# Minibinder variants against a DUF6314 domain-containing protein

The target was a DUF6314 domain-containing protein.

Target sequence: MGGFWPVADVLAHLAGRWRVERDVRDLAGGAEGRFEGVTVFGPLDGGGLLHEESGTFTWYGVTRPATRTLRFLPGDAPGTADVRFADGRPFHALDLTSGRYVADHPCAADFYRGEFTVADADHWRTVWRVGGPAKDLVLTTDYVREG

Starting binder: MTKEEALELVKEFEKEMEEFKKKSGDKVYSLPLKIEIDENGDKYLVKKMAVEIDGGNPPEFIARIKID

The predicted pose of the binder on its target:
């Protein structure tokens, strides 16, 4: 696909189960890590989706089960999402109506930039860049619909 | 496994995470130790260590140990 796949309703699109493969690269030190697992977007009471990810993470010689959780609430505009941390604090917006979105999230002395792209109905990708005084990381994640 | 035995495994996990923190330079945050009970009534001692590497959404390494 040469372009991006428009998504009119992010929450409707993401709902369900996705196979996850993530590469983590430390540009400063050259280290590489990998996560393989599953992300499930299940319904939340009151609307939205609970993003629950679980799998195996290998990073700097440690290989262990790992999890993470986000809350994807309905956004301000129709078909968008308001992405929050598990405890409800704001994280970023998400609007995939063009099939692409760039999110920024400053955190103390670090910054996070996430690029979201939708390749087709069953595949989307994120590339997060994490930069700061002691960090220069790139996380590339492919999500493939599993059900 | 007794809770006391499971706590020793949690200490080993924490030691491994401390070594990881030194090697990676990543911020690693300890989350509170919890007991979780699943749908079958089985109990687990659960320890999570959040690693700040992913857009402010840190992956959490987990030790989840069944206890009786």

All structures and changes in binding described here were computed by a model, not measured.

## P59→Y

P59→Y was likely an improvement, according to the prediction. The proline, on strand 4 of the binder, had touched only the target's F57. Tyrosine kept that contact, lay against the target's F35 and R68, and formed hydrogen bonds with R22 and R68. Nearby, binder N57 gained target F85, while binder I53 lost target L137.

A ring tipped with a hydroxyl plausibly suited this patch of aromatic residues and arginines, most of which proline had not reached. This variant became the parent sequence, the best so far and the basis for the next comparison.

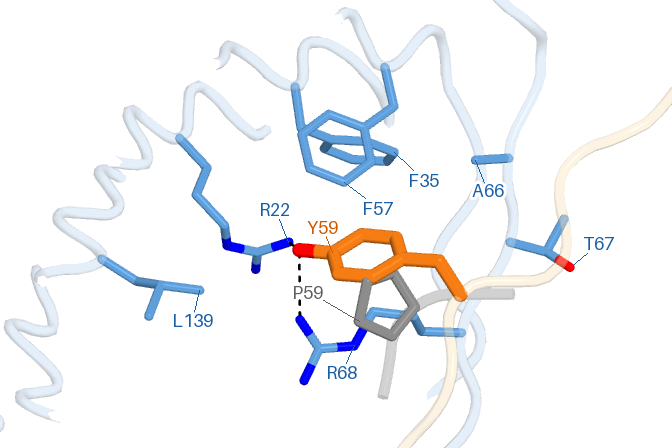
P59→Y, with the old side chain in gray, the new one in orange, and target residues including R22, F35, F57 and R68 in blue. Throughout, dashed lines are the polar contacts of just the one model drawn; some don't hold up in repeat predictions, and the text doesn't count them.

## E16→Q + F20→Y

Against the target, E16→Q + F20→Y made for a worse predicted binder. On helix 1 of the parent sequence, E16 formed a salt bridge with the target's R64 and touched its V62, while F20 rested against target W59, Y60 and V62. The variant could not be placed reliably on the target, so its contacts were unknown.

Glutamine removed a negative charge, and tyrosine added a polar group at a largely hydrophobic contact. Either could have been responsible, and neither was kept.

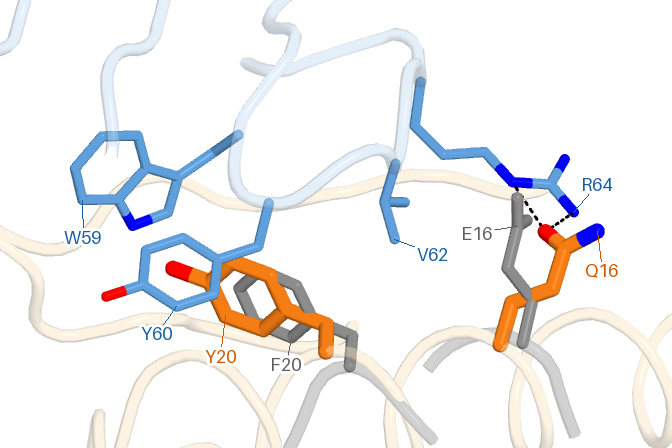
E16→Q + F20→Y beside the target's W59, Y60, V62 and R64.

## I53→E + F61→V

The computed effect of I53→E + F61→V on binding was strongly negative. The binder's loop residue I53 had leaned on target F57 and W59, and F61, on strand 4, had covered target F57, V62 and R64. No dependable arrangement of the new complex emerged.

Introducing a charge at one position and shrinking the other probably disrupted the hydrophobic packing around the target's F57, although their separate costs were unknown. The parent sequence was retained.

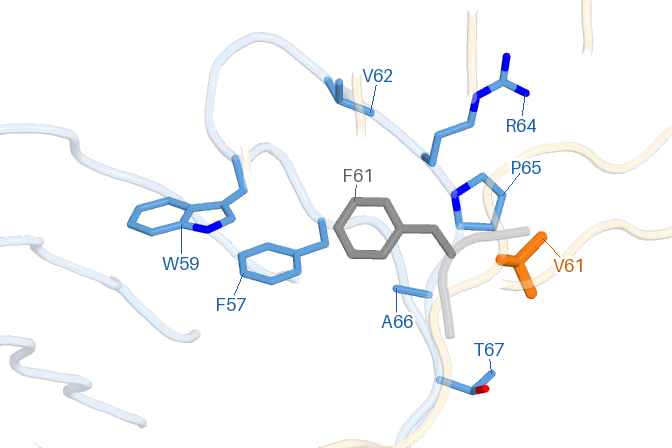
F61→V near target F57, V62 and R64, with the variant laid onto the pose of the parent sequence.

## D54→Y + N57→I

For the binder carrying D54→Y + N57→I, predicted association with the target was on par with that of the parent sequence. In the binder's loop, D54 had formed a salt bridge with target R68, whereas tyrosine lay against target K135 and made backbone hydrogen bonds with Y112 and K135. Isoleucine at binder position 57 exchanged the target's L70 and F85 for R68 and W128.

Gains and losses may have cancelled, a reminder that different contacts need not be better contacts. The pair was not carried forward.

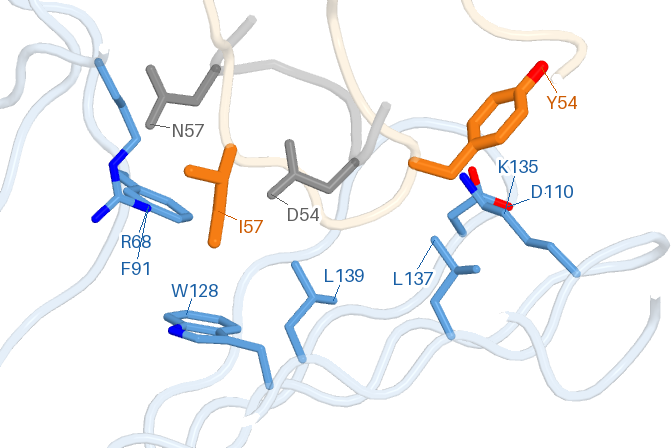
D54→Y + N57→I among target residues including R68, W128 and K135.

## F20→D

Applied to this binder, F20→D was predicted to be highly detrimental to binding. The phenylalanine on helix 1 had sat against the target's W59, Y60 and V62, and with aspartate there the binder's placement became uncertain.

A carboxylate is costly to remove from water unless polar or positive partners compensate. This largely hydrophobic patch probably offered too little in return, and the mutation was dropped.

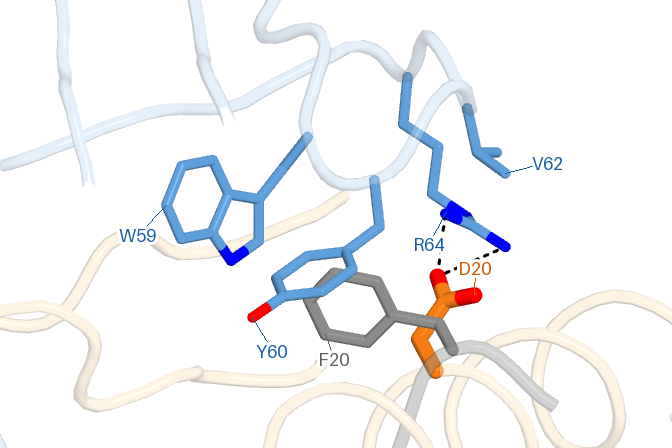
F20→D with the target's W59, Y60, V62 and R64.

## E16→K

E16→K was likely a major setback for binding, as modelled. Glutamate on helix 1 had touched target V62 and paired with target R64. The lysine variant gave no trustworthy complex to inspect.

Reversing the charge would both remove the salt bridge and set a positive side chain beside an arginine. Because this mutation came alone, it gave more direct evidence than the earlier glutamine variant that position 16 mattered. Glutamate stayed.

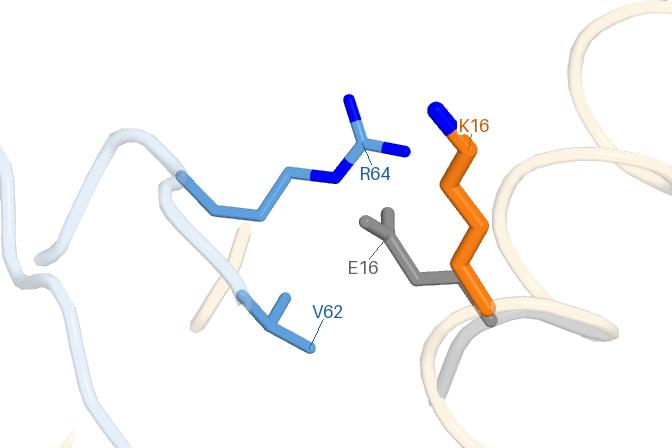
E16→K next to the target's V62 and R64.

## D54→M

D54→M made for a better binder against the target in the prediction. This loop position gave up its salt bridge with target R68, and methionine settled among the target's F91, Y112, W128, V130 and L139. Binder N57 also gained contact with R68, and binder Y59 gained a hydrogen bond to target E53.

A flexible, nonpolar side chain apparently fitted a hydrophobic pocket that aspartate had left unused, and this seemed to outweigh the lost charge pair. The mutation joined the parent sequence.

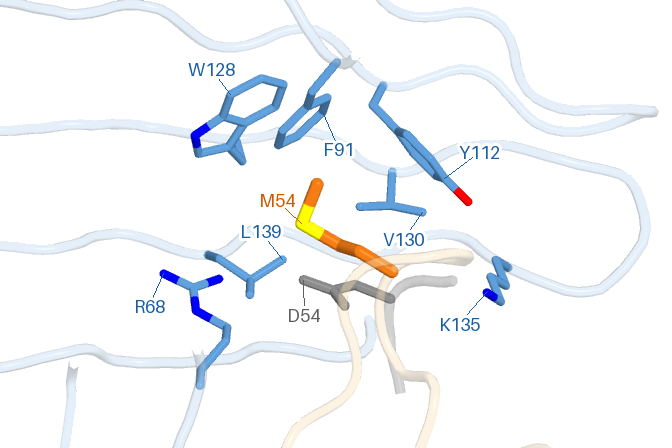
D54→M with target R68, F91, Y112, W128, V130 and L139.

## G55→S + E60→L

The predicted effect of G55→S + E60→L on binding was positive. In the binder's loop, serine preserved glycine's backbone hydrogen bond to target Y112 and added a side-chain hydrogen bond to the same residue. On strand 4, leucine maintained glutamate's backbone pairing with target T67, an interaction that needs no particular side chain.

The serine bond offered the most visible explanation, but removing the charge at position 60 could also have contributed. Neither mutation was tested alone, and both were carried forward.

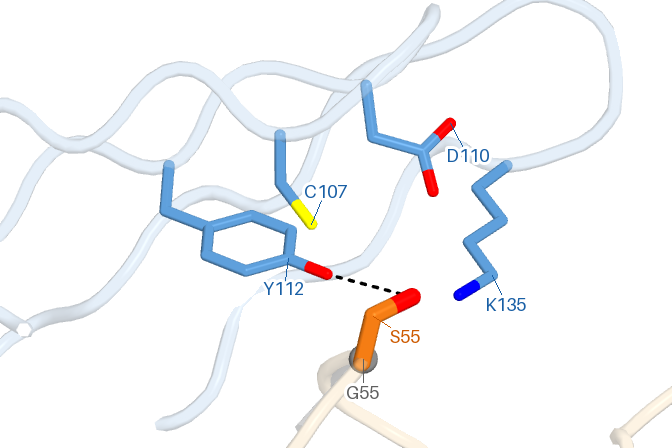
G55→S near the target's C107, D110, Y112 and K135.

## M54→G

With M54→G, modelled association with the target was strongly disfavored relative to the parent sequence. Methionine had reached from the binder's loop to target F91, Y112, W128 and V130, whereas glycine only grazed Y112. Binder I53 also lost its backbone hydrogen bond to target K135, and binder S55 lost a hydrogen bond to Y112.

Deleting the side chain presumably emptied the pocket and loosened the loop, suggesting that methionine also held its neighbors in place. It was retained.

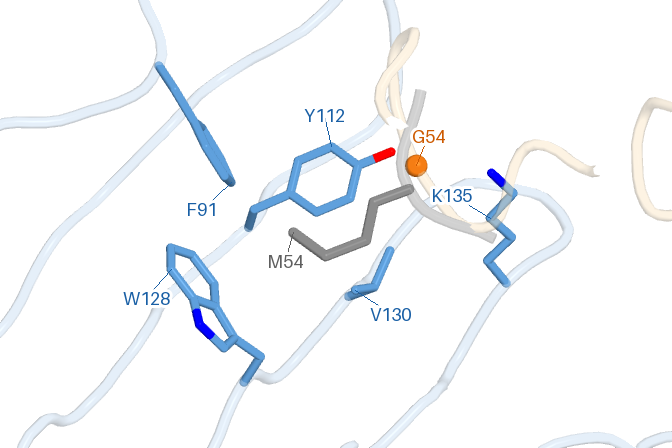
M54→G amid target F91, Y112, W128, V130 and K135.

## Y59→Q

In this binder, Y59→Q was predicted to be detrimental to binding. The strand 4 tyrosine had hydrogen-bonded to target R22 and E53 while lying against F35, F57 and R68. Glutamine touched the target's F57, A66 and R68 and bonded to the backbone of T67, but no longer engaged R22, F35 or E53. Binder N57 also lost target L70, and binder F61 lost A66.

The new polar contact apparently could not replace a broad aromatic surface, and tyrosine stayed.

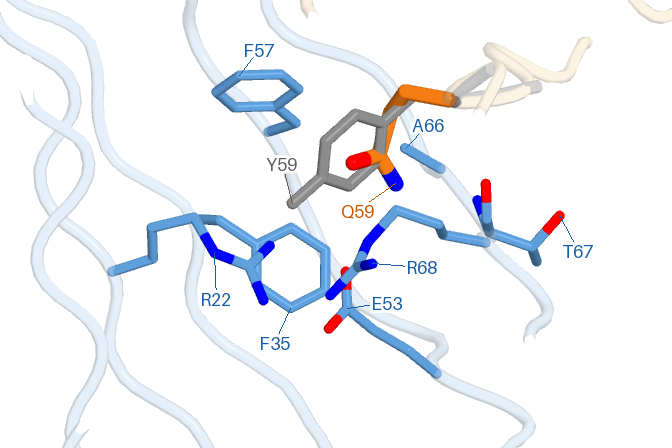
Y59→Q with target residues including R22, F35, E53, F57 and T67.

## Y59→L

Y59→L was likely a setback, by the model's estimate. Leucine touched only the target's F57 and A66, giving up tyrosine's hydrogen bonds and its contacts with F35 and R68. Elsewhere, the gains included a backbone hydrogen bond from binder G56 to target R89, while binder I53 and N57 lost target W59 and L70, respectively.

Hydrophobic character alone thus seemed insufficient at position 59, where the reach and flat face of a ring probably mattered. The parent sequence was unchanged.

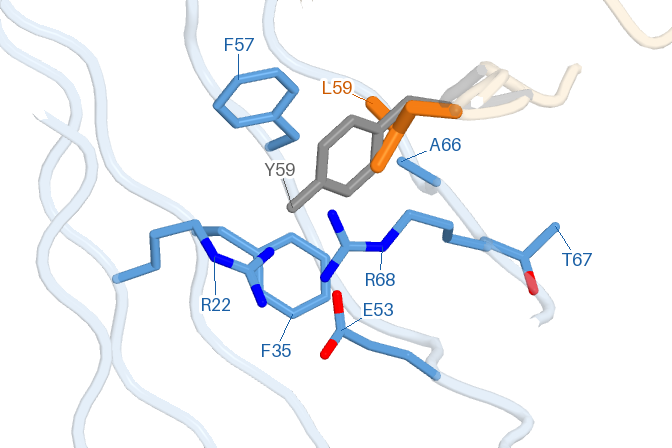
Y59→L with target residues including F35, F57, A66 and R68.

## F13→Y + E16→G

Against the target, F13→Y + E16→G was expected to make a far worse binder. Both positions lay on helix 1. Tyrosine at 13 rested against target R64, as phenylalanine had. Glycine at 16 lost the salt bridge and the contact with target V62, and scarcely reached R64.

The contacts pointed toward position 16, and glycine also tends to destabilize helices, but a cost from the tyrosine could not be excluded. Neither mutation was kept.

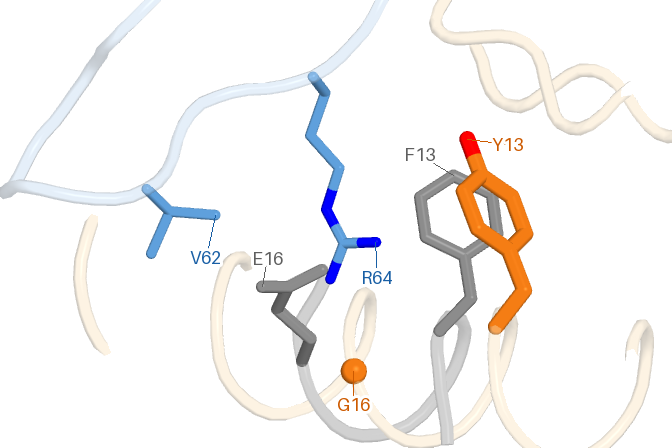
F13→Y + E16→G beside target V62 and R64.

## F20→V

The modelled effect of F20→V on binding was positive. Phenylalanine on helix 1 had spanned the target's W59, Y60 and V62, while valine met only V62. Meanwhile, binder F61 gained target W59, binder I62 gained packing against target P65, and binder M54 traded target F91 for L139.

The reduced contact at position 20 did not itself explain the result. One possibility was that a smaller side chain, still nonpolar unlike the earlier aspartate, let strand 4 settle more comfortably. Valine entered the parent sequence.

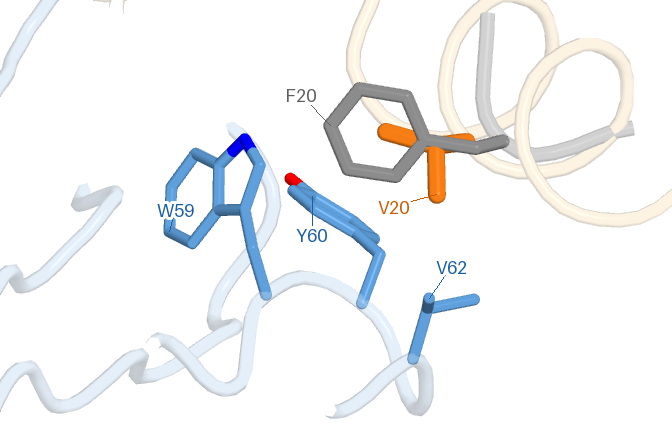
F20→V with the target's W59, Y60 and V62.

## M17→Y + V20→M

For the binder carrying M17→Y + V20→M, computed association was disfavored relative to the parent sequence. On helix 1, M17 had only brushed target V62, whereas tyrosine pressed against V62 and R64. Methionine at 20 kept V62 and added target W59. However, binder F61 lost W59, and binder I62 lost its packing against target P65.

Those same strand contacts had appeared with valine at 20, so extra bulk on the helix may have come at the strand's expense. The pair was set aside.

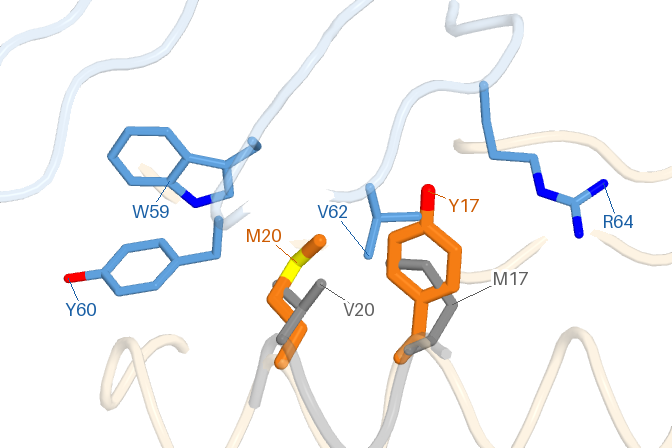
M17→Y + V20→M near target W59, Y60, V62 and R64.

## N57→T + Y59→F

Applied to this binder, N57→T + Y59→F was predicted to be roughly neutral for binding. In the loop, threonine kept asparagine's contacts with target R68 and F85, lost L70, and added a hydrogen bond to R68. On strand 4, phenylalanine lay against target R22, F57 and R68, without tyrosine's hydrogen bonds or its contact with F35. Binder F61 lost target A66.

Set beside the glutamine and leucine variants, this suggested that the ring at 59 mattered more than its hydroxyl, although threonine may have masked a loss. The parent sequence stood.

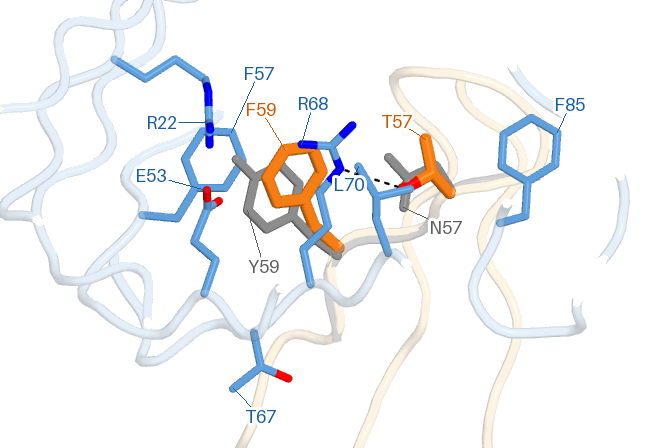
N57→T + Y59→F with target residues including R22, E53, F57, R68 and F85.

## E16→W + I62→Q

E16→W + I62→Q was likely a severe setback in predicted binding. On helix 1, tryptophan contacted target W59, V62 and R64 and bonded to the backbone of W59, but could not form the salt bridge. On strand 4, glutamine kept the backbone pairing with target P65 but lost isoleucine's packing there. Among other shifts, binder S24 lost target Y60, and binder D26 lost its hydrogen bond to W59.

The large ring may have displaced its neighbors as well as removing a useful charge, though the mutations were not separated. Both were dropped.

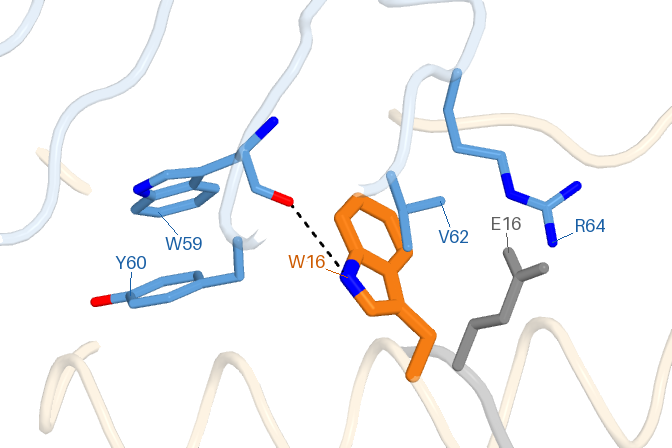
E16→W beside the target's W59, Y60, V62 and R64.

## Y59→L + I62→F

Y59→L + I62→F made for a worse binder in the computed comparison. On strand 4, leucine again reached only target F57 and A66, losing tyrosine's links to R22, F35, E53 and R68. Phenylalanine at 62 preserved the interactions with target P65 and extended to A66 and T67. Binder N57 lost target R68, and binder F61 lost target W59.

Whatever the ring at 62 offered, it apparently did not make up for the ring removed at 59. Neither mutation was adopted.

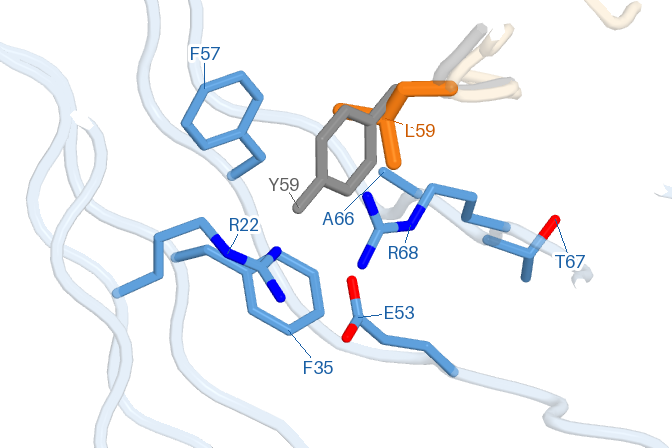
Y59→L among target residues including R22, E53, F57 and A66.

## K23→A

The expected effect of K23→A on binding was about neutral. Lysine on helix 1 had touched the target's Y60, and alanine did so too.

The contact probably depended on the part of the residue nearest the backbone, with the long chain and positive charge adding little. Lysine remained in the parent sequence.

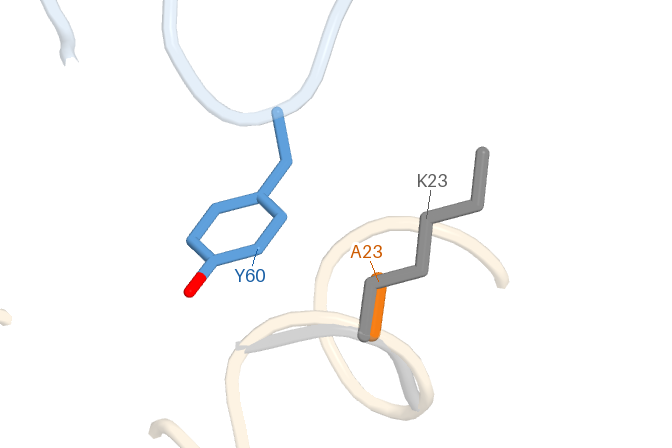
K23→A next to the target's Y60.

## S24→N + E52→D

With S24→N + E52→D, predicted association was heavily disfavored relative to the parent sequence. Serine on helix 1 had fitted against target Y60, whereas asparagine only skimmed W59 and Y60. In the binder's loop, E52 had made marginal contact with target K135, and aspartate found no steady partner. Binder D26 and F61 both lost target W59, and binder I53 lost its backbone hydrogen bond to K135, while binder K27 came close to that same positive residue.

Modest chemical changes thus appeared to shift the wider interface, though it was unclear which was responsible. Neither was kept.

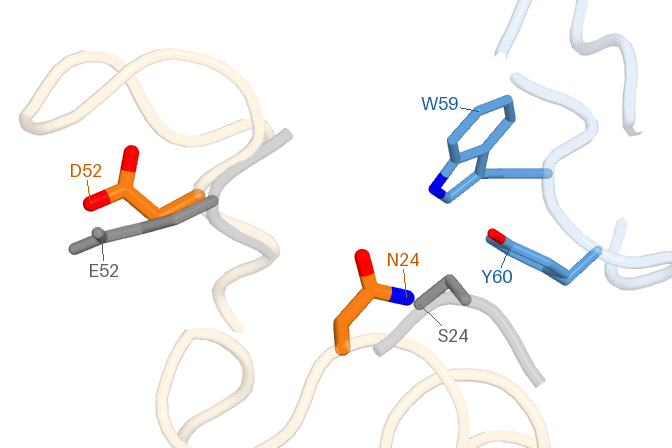
S24→N + E52→D with target W59 and Y60, the earlier binder laid onto the variant's pose.

## The resulting design

The best design overall carried F20→V + D54→M + G55→S + P59→Y + E60→L. It was predicted to bind far better than the starting binder, and its interface was modelled with confidence.

Final sequence: MTKEEALELVKEFEKEMEEVKKKSGDKVYSLPLKIEIDENGDKYLVKKMAVEIMSGNPYLFIARIKID

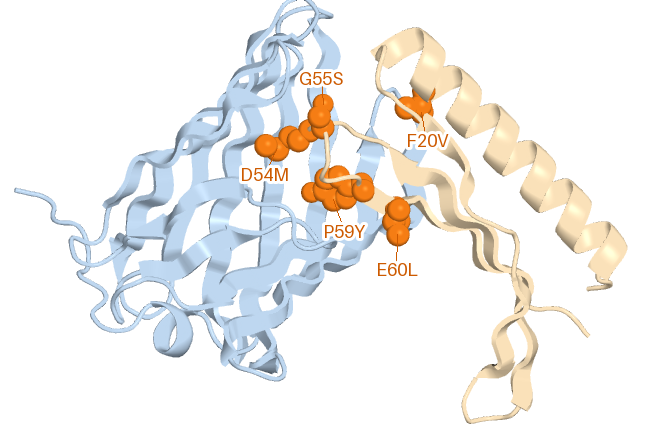
The whole final complex, with the target in pale blue, the binder in pale orange, and side chains that differ from the start as orange spheres.

## What the predictions favored against this target

In the binder's loop, the predictions favored a flexible hydrophobic side chain at 54, with methionine reaching the target's Y112, W128, V130 and L139. Beside it, binder I53 covered target F57 and W59, and binder S55, adopted together with L60, hydrogen-bonded to target Y112.

On strand 4, they favored an aromatic ring at 59, where tyrosine lay against target F35, F57 and R68 and bonded to R22 and E53. The backbones of binder residues 60 and 62 paired with target T67 and P65, while binder F61 added hydrophobic packing.

On helix 1, they favored glutamate at 16, opposite target R64, and a compact nonpolar residue at 20, against target V62. Binder position 23 tolerated alanine.

The choices to avoid, by prediction, were lysine at 16, aspartate at 20, glycine at 54, and proline, glutamine or leucine at 59. Paired mutations argued less directly against other replacements of the binder's E16, extra bulk at 17 and 20, a charge at 53 with a smaller residue at 61, and asparagine at 24 with aspartate at 52.